Scientist: A phenylalanine on a strand, with leucines and lysines around it, marks this site on a RelE/StbE family addiction module toxin from Methylococcaceae.

The target sequence is: MTYRLKFLPSAKKEREKLDNSVKAQFKTKLEKCLENPHSPANKLRDFDSAYKIKLRLSGYRLVYEVDDQDIIVFVIAVGKRENNVV

The starting nanobody is: QVQLQESGGGLVQAGGSLRLSCAVSGSIIGILTMDWYRQAPGKQRELVASLLSPRRTSYADSVKGRFTITRDNAKNTVYLQMNSLKPEDTAVYYCHASLDDGLLDGNYEEYWGQGTQVTVSS

In silico complex, binder last:
């Protein structure tokens, strides 16, 4: 089952700042994520259904939440790690 | 496939209230994100409110606490309740729907209404 992808408005603004190389890397990881978004290794400890995706070399990360009722993955944050405290 | 029709705009004094309606018709697969945008003369169109799913909303900081987006599933209508209106809220308000944000390459469907004018006098 494939989840639909949605961005919160603030995350959408940050997405528009990404260069194409970073977008392509996130696209690849998100495609896998939408097939199986519950990944224990990537779960954020202080949140009920929030997860992270990291781009190791560029230092970018993306945080998403999973809504199993509507089958949606919501991207809530995108940015470089030095700019985010999560 | 999806058609959006706004109504409820008009002239109102500062401090007043208006409720905008967006009637949604047509055939839909999946869950639409329903948004309200606005554009004042000489300014860029800006997002005001989003109903991303039945249970998730988002608002621009400039309207938070004053505006509320809701949906009536029985009427297939989305509303924007605007309270404590200010002259800077004067704009054409647009209903917008999208099915999917795509995977960062912009492959998604989106739909726009024709807009309804809101004018807030001092």
């Amino acid at each position: 089952m494939t989840y639909r992808l949605k961005f919160l408005p603030s995350a959408k603004k940050e997405r528009e700042k990404l260069d194409n190389s970073v977008k392509a890397q996130f696209k690849t990881k998100l495609e896998k994520c939408l097939e199986n978004p519950h990944s224990p290794a990537n779960k954020l400890r202080d949140f009920d259904s929030a997860y992270k995706i990291k781009l190791r070399l560029s230092g970018y990360r993306l945080v998403y939440e999973v809504d199993d009722q509507d089958i949606i993955v919501f991207v809530i944050a995108v940015g470089k790690r030095e700019n985010n405290v999560v | 496939q999806v058609q959006l029709q706004e109504s409820g705009g008009g002239l109102v004094q500062a401090g007043g209230s208006l409720r905008l309606s967006c009637a949604v018709s047509g055939s839909i697969i999946g869950i639409l994100t329903m948004d309200w945008y606005r554009q004042a003369p000489g300014k860029q169109r800006e997002l005001v409110a989003s109903l991303l799913s039945p249970r998730r909303t988002s608002y621009a900081d400039s309207v938070k606490g004053r505006f509320t987006i809701t949906r009536d599933n029985a009427k297939n209508t989305v509303y924007l309740q605007m309270n404590s209106l200010k002259p800077e809220d004067t704009a054409v308000y647009y209903c917008h729907a999208s099915l999917d944000d795509g995977l960062l390459d912009g492959n998604y469907e989106e739909y726009w209404g024709q807009g309804t004018q809101v004018t807030v006098s001092s």

Colleague: Every structure and every effect on binding here comes from computation, not experiment. All substitutions are in the binder, and each design is compared with the best so far, the incumbent. Numbering is sequential along each chain.

Scientist: If p.Ser50Asn/p.Arg55Gln/p.Asp101Ile were the only difference from the start, would binding remain the same?

Colleague: No, predicted binding falls sharply. In CDR2, Ser50 grazes target Pro9 and Arg55 forms a salt bridge with target Asp67. In CDR3, Asp101 engages the target's Phe7 and Lys12. The variant has no reliable pose, so the cause is unresolved.

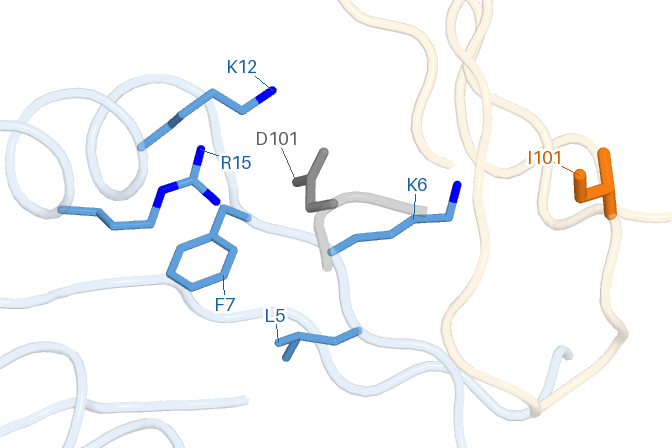
The p.Asp101Ile substitution overlaid on the earlier pose near target Phe7 and Lys12, with the old side chain gray, the new orange and target residues blue. In every panel, a dashed line is a polar contact in that particular model; the text goes by what most predictions agree on, which may be fewer bonds.

Scientist: In what direction, if any, would p.Pro54Phe/p.Leu99Ile/p.Asp101Leu move binding?

Colleague: Downward, by prediction. Pro54 rests against target Asp70, and Leu99 brushes target Arg4 and Lys6. Leucine cannot reproduce Asp101's salt bridge, but the new pose is too uncertain to assign blame.

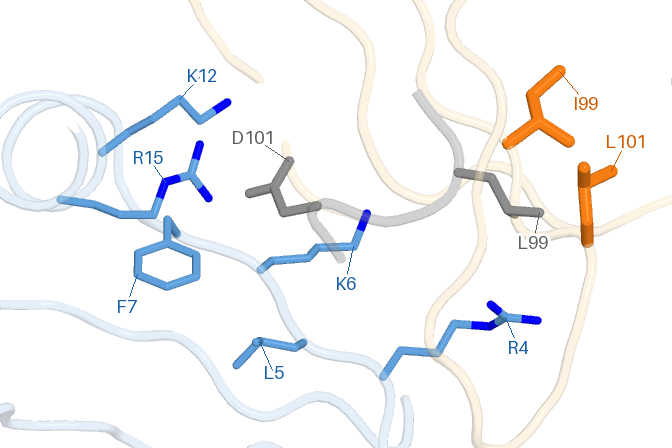
The p.Asp101Leu/p.Leu99Ile substitutions overlaid on the earlier pose near target Arg4, Lys6 and Lys12.

Scientist: Does p.Leu32Glu/p.Asp101Asn/p.Leu104His bind less well than the incumbent?

Colleague: No, it is predicted to bind better and becomes the incumbent. In CDR1, where leucine only skims target Lys6, Glu32 makes a backbone hydrogen bond to it and pairs with target Arg4. Asn101 loses the bridge to target Lys12, and His104 gives up leucine's packing around target Phe7 and Leu30. The pose shifts, however, and binder Asp100 picks up that lysine. The gains may outweigh the losses, though no substitution is isolated.

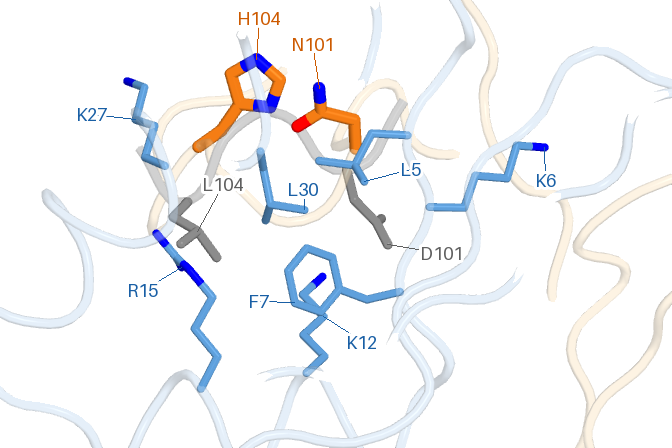
The p.Asp101Asn/p.Leu104His substitutions with target Phe7, Lys12 and Leu30.

Scientist: Does p.Ser58Glu/p.Leu103Ala/p.His104Leu bind more tightly?

Colleague: Yes, in the model, and all three carry forward. With the pose shifting again, Leu104 settles against target Leu5, Lys27, Leu30, Glu31 and Leu34, a patch whose leucines suit an aliphatic side chain. Ala103 keeps target Leu5 and Phe7 but releases Lys27, perhaps making room. Glu58 adds target Leu8 to serine's contact with Pro9.

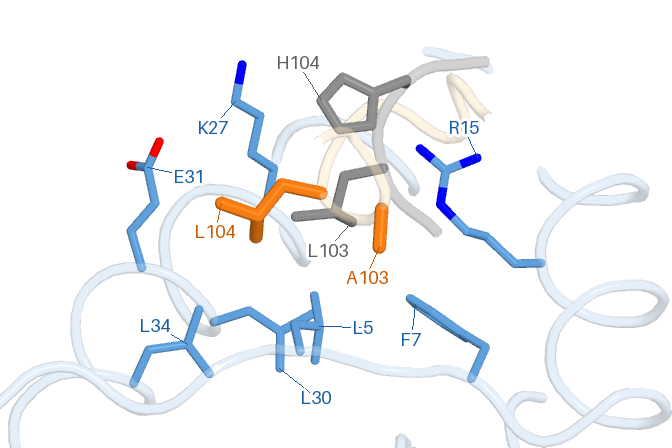
The p.Leu103Ala/p.His104Leu substitutions with target Leu5, Leu30 and Leu34.

Scientist: With p.Ser53Asp/p.Leu104Trp/p.Asp105Asn, would binding remain the same?

Colleague: No, it is expected to drop steeply. Trp104 trades target Leu5 and Leu34 for a patch around Phe7 and Phe26, and neutral Asn105 loses the salt bridge to target Lys27. Position 53 stays peripheral. The binder shifts, possibly to accommodate the bulky ring, and Leu52 loses its backbone hydrogen bond to target Lys6.

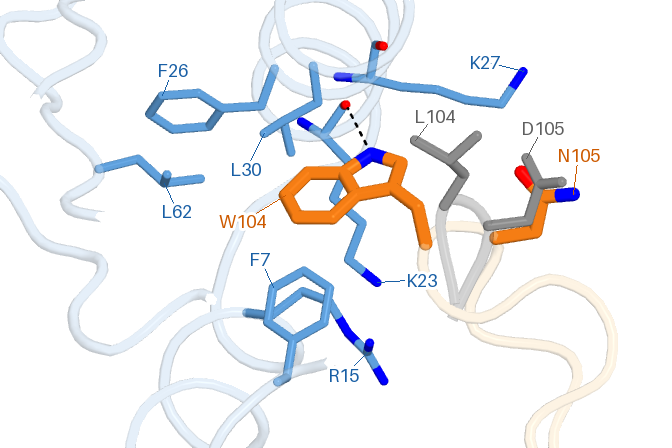
The p.Leu104Trp/p.Asp105Asn substitutions with target Phe7, Phe26 and Lys27.

Scientist: Which way, if any, would p.Gly30Asn/p.Glu32Asp/p.Asn101Leu move binding?

Colleague: Upward, as computed, giving a new incumbent. Asp32 keeps the backbone bond to target Lys6 and gains a salt bridge with target Lys12, although binder Thr33 and Asp100 lose their bonds to Lys6. Positions 30 and 101 have no lasting contact before or after, so the shorter acid is a plausible but unproven explanation.

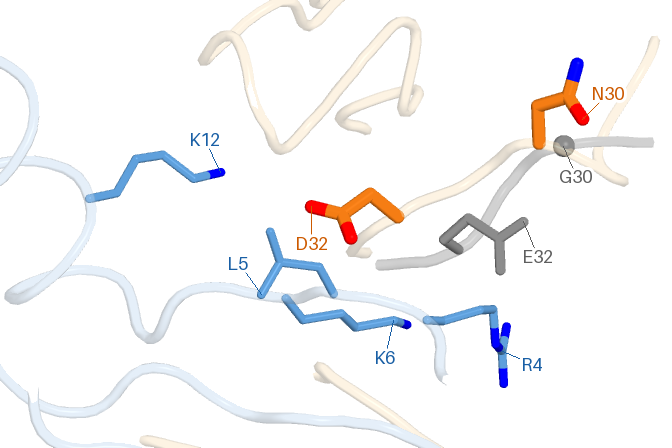
The p.Glu32Asp/p.Gly30Asn substitutions with target Arg4, Lys6 and Lys12.

Scientist: Does p.Ile28Thr/p.Met34Leu/p.Gly102Asn bind less well?

Colleague: Yes, the prediction is weaker. None of these positions holds the target in either design, yet Asp32's bridge to target Lys12 disappears. An indirect effect on loop shape is possible, but the contacts don't show how.

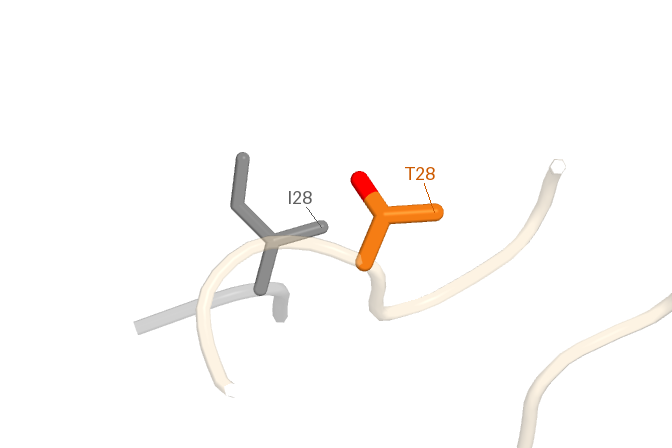
The p.Ile28Thr substitution, with no target residue near enough to draw.

Scientist: Does p.Asp100Glu/p.Gly102Asn/p.Asn107Leu bind more tightly?

Colleague: No, predicted binding is essentially unchanged, and the incumbent stays. Where Asp100 only brushes target Leu5, the longer Glu100 bridges to target Arg4. Meanwhile Leu104 loses target Leu34, perhaps cancelling the gain. Positions 102 and 107 remain unengaged.

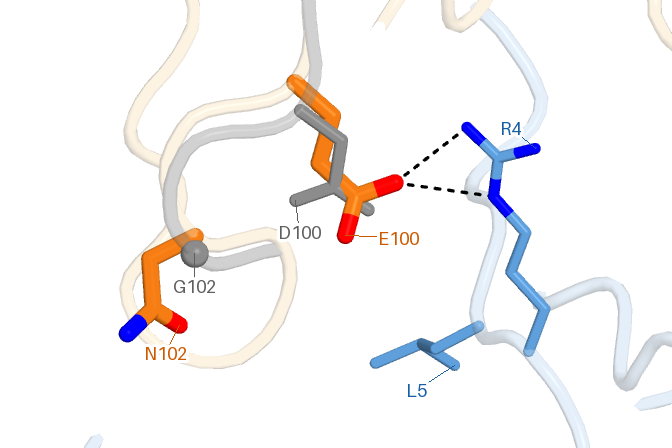
The p.Asp100Glu/p.Gly102Asn substitutions with target Arg4 and Leu5.

Scientist: If p.Asp32Tyr/p.Ser53Gly/p.Arg55Asn were the only difference, would binding stay the same?

Colleague: No, modelled binding decreases greatly. Tyr32 keeps the backbone bond but has no charge for target Lys12. Asn55 loses arginine's hydrogen bond to target Gln69 and its salt bridge, which in the incumbent is with Asp70. Gly53, like serine, is marginal. The pose shifts and Leu104 leaves target Leu5 and Leu30, suggesting that the charge pairs help position the whole binder.

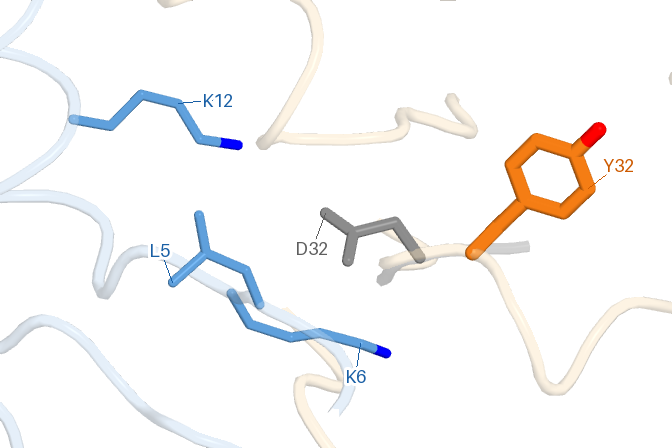
The p.Asp32Tyr substitution with target Leu5, Lys6 and Lys12.

Scientist: In what direction, if any, would p.Leu52Trp/p.Glu58Tyr/p.Tyr108Asp move binding?

Colleague: Far downward, by prediction. In the incumbent, Leu52 fits against target Leu8 and Phe74, Glu58 also meets that leucine, and Tyr108 lies against target Lys12. The new rings may crowd this surface, but without a dependable pose that is conjecture.

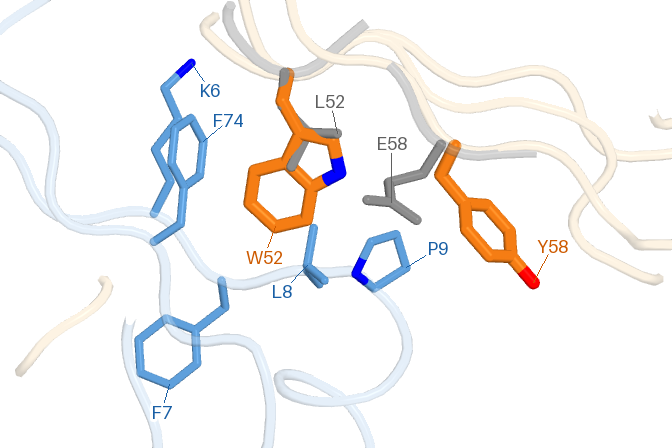
The p.Leu52Trp/p.Glu58Tyr substitutions with target Leu8, Pro9 and Phe74.

Scientist: Does p.Ser50Val/p.Arg56Leu/p.Glu58Gly bind less well?

Colleague: Yes, much less well in the model. Arg56 lies against target Leu8 and Phe74 while its charged tip pairs with Glu65; leucine retains only the Phe74 contact. Gly58 loses target Leu8, and Val50 loses a faint touch on target Pro9. Hydrophobicity alone seems insufficient at 56, though the other substitutions may contribute.

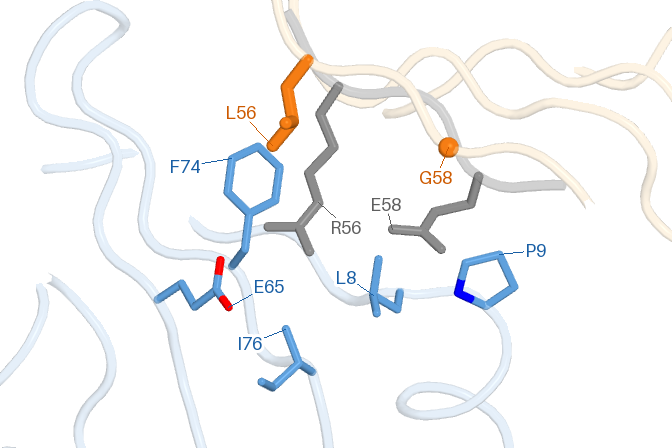
The p.Arg56Leu/p.Glu58Gly substitutions with target Leu8, Glu65 and Phe74.

Scientist: Does p.Ser53Thr/p.Arg56Gly/p.Gly106Arg bind more tightly?

Colleague: No, predicted binding is far weaker, with no trustworthy pose. Glycine offers neither Arg56's packing nor its charge. Thr53 adds a branch near target Ile72, and Arg106 adds bulk and positive charge near target Arg15 and Glu16, so either could also matter.

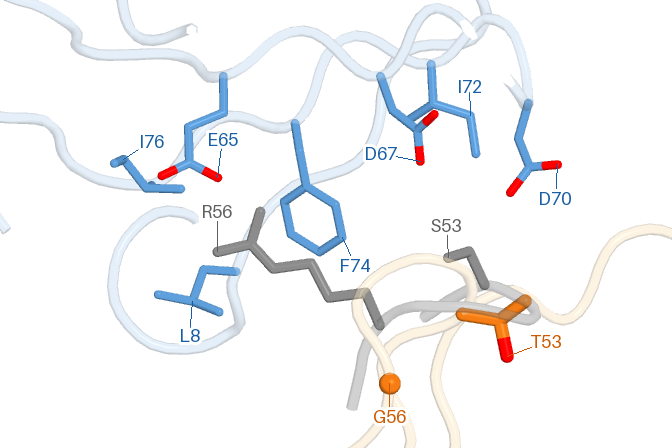
The p.Ser53Thr/p.Arg56Gly substitutions with target Glu65, Ile72 and Phe74.

Scientist: Would p.Asp32Ser/p.Leu99Asp/p.Ala103Leu leave binding the same?

Colleague: No, it is expected to decrease. Ser32 loses the bridge to target Lys12, while position 99 stays out of steady contact. Leu103 reaches target Phe7 and Lys12 instead of Leu5, and its neighbour Leu104 loses target Glu31 and Leu34. New backbone bonds from CDR1 apparently do not compensate.

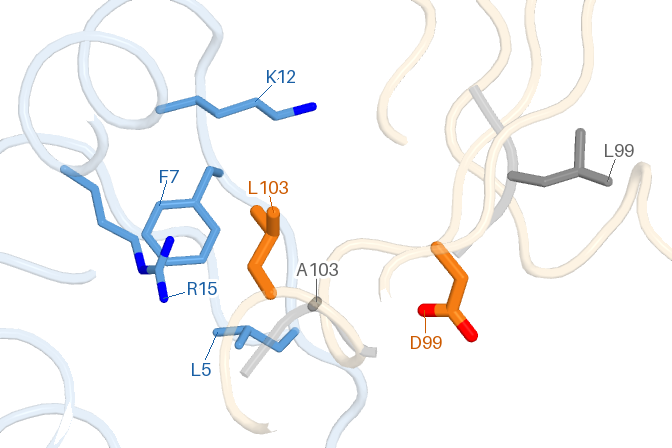
The p.Ala103Leu/p.Leu99Asp substitutions with target Leu5, Phe7 and Lys12.

Scientist: Which way, if any, would p.Leu52Tyr/p.Ala103Tyr/p.Asp105Glu move binding?

Colleague: Sharply downward, as computed. Tyrosines replace smaller side chains that rest on target Leu8 and Phe74, and on Leu5, while Glu105 lengthens the acid serving target Lys27. Poor fit is plausible, but no convincing pose emerges to confirm it.

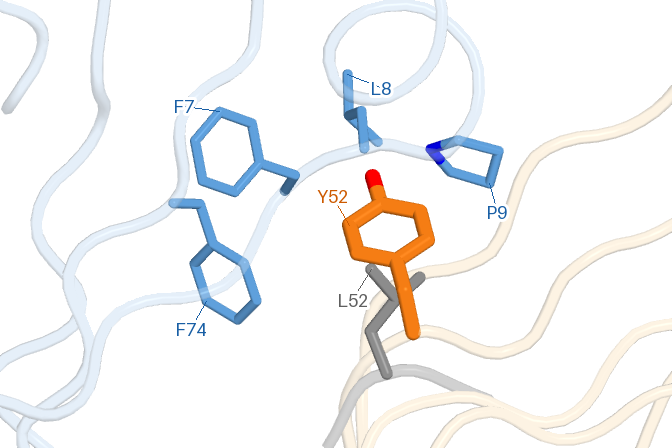
The p.Leu52Tyr substitution with target Leu8 and Phe74.

Scientist: Does p.Pro54His/p.Arg55Lys/p.Leu104Glu bind less well?

Colleague: Yes, far less well by prediction, and its placement is uncertain. Glu104 would bring a charge among the target's leucines, which is probably costly. Lys55 keeps arginine's charge but not its hydrogen-bonding geometry, and His54 replaces a proline that just grazes target Asp70.

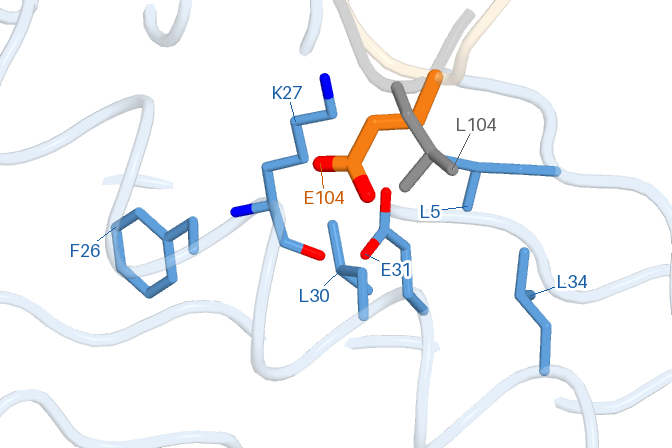
The p.Leu104Glu substitution with target Leu5, Leu30, Glu31 and Leu34.

Scientist: Does p.Leu52Gln/p.Ser98Gln/p.Asp100Phe bind more tightly?

Colleague: No, modelled binding is much weaker. Gln52 would offer a polar amide to the target's nonpolar Leu8 and Phe74, while positions 98 and 100 grow beside target Lys12 and Leu5. With no settled pose, these effects cannot be separated.

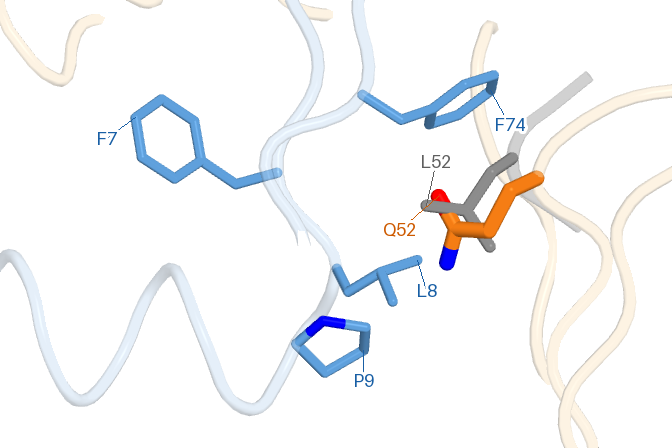
The p.Leu52Gln substitution with target Leu8 and Phe74.

Scientist: Which design is best overall?

Colleague: The one carrying p.Gly30Asn/p.Leu32Asp/p.Ser58Glu/p.Asp101Leu/p.Leu103Ala, with Leu104 restored. It is predicted to bind far better than the start, through a confidently modelled interface.

Its sequence is: QVQLQESGGGLVQAGGSLRLSCAVSGSIINIDTMDWYRQAPGKQRELVASLLSPRRTEYADSVKGRFTITRDNAKNTVYLQMNSLKPEDTAVYYCHASLDLGALDGNYEEYWGQGTQVTVSS

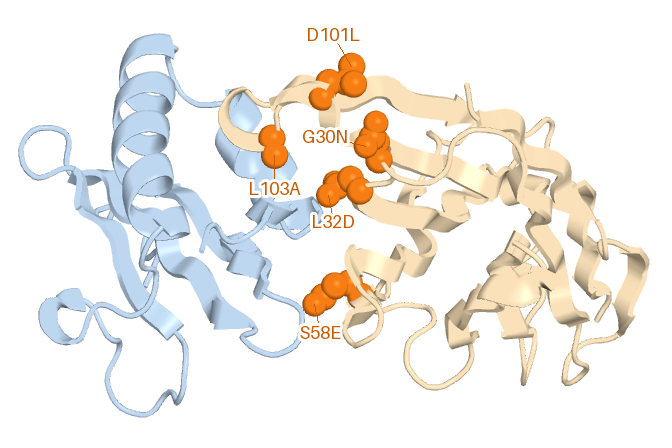
The final complex, target pale blue and binder pale orange, with side chains that differ from the start as orange spheres.

Scientist: What does this target want from a binder?

Colleague: The predictions favor aliphatic packing bordered by matched charges, with the caveat that every substitution comes in a group. Leu104 covers the target's Leu5, Leu30 and Leu34, with a small Ala103 alongside. Leu52 meets target Leu8 and Phe74, and the backbone at 32 and 52 bonds to target Lys6. Acids at 32 and 105 match target Lys12 and Lys27, while arginines at 55 and 56 match target Asp70 and Glu65. Binder Leu47, Glu58 and Tyr108 add packing. The predictions disfavor designs that remove those charges, put aromatic or polar side chains at 52, enlarge Ala103, or place tryptophan or glutamate at 104.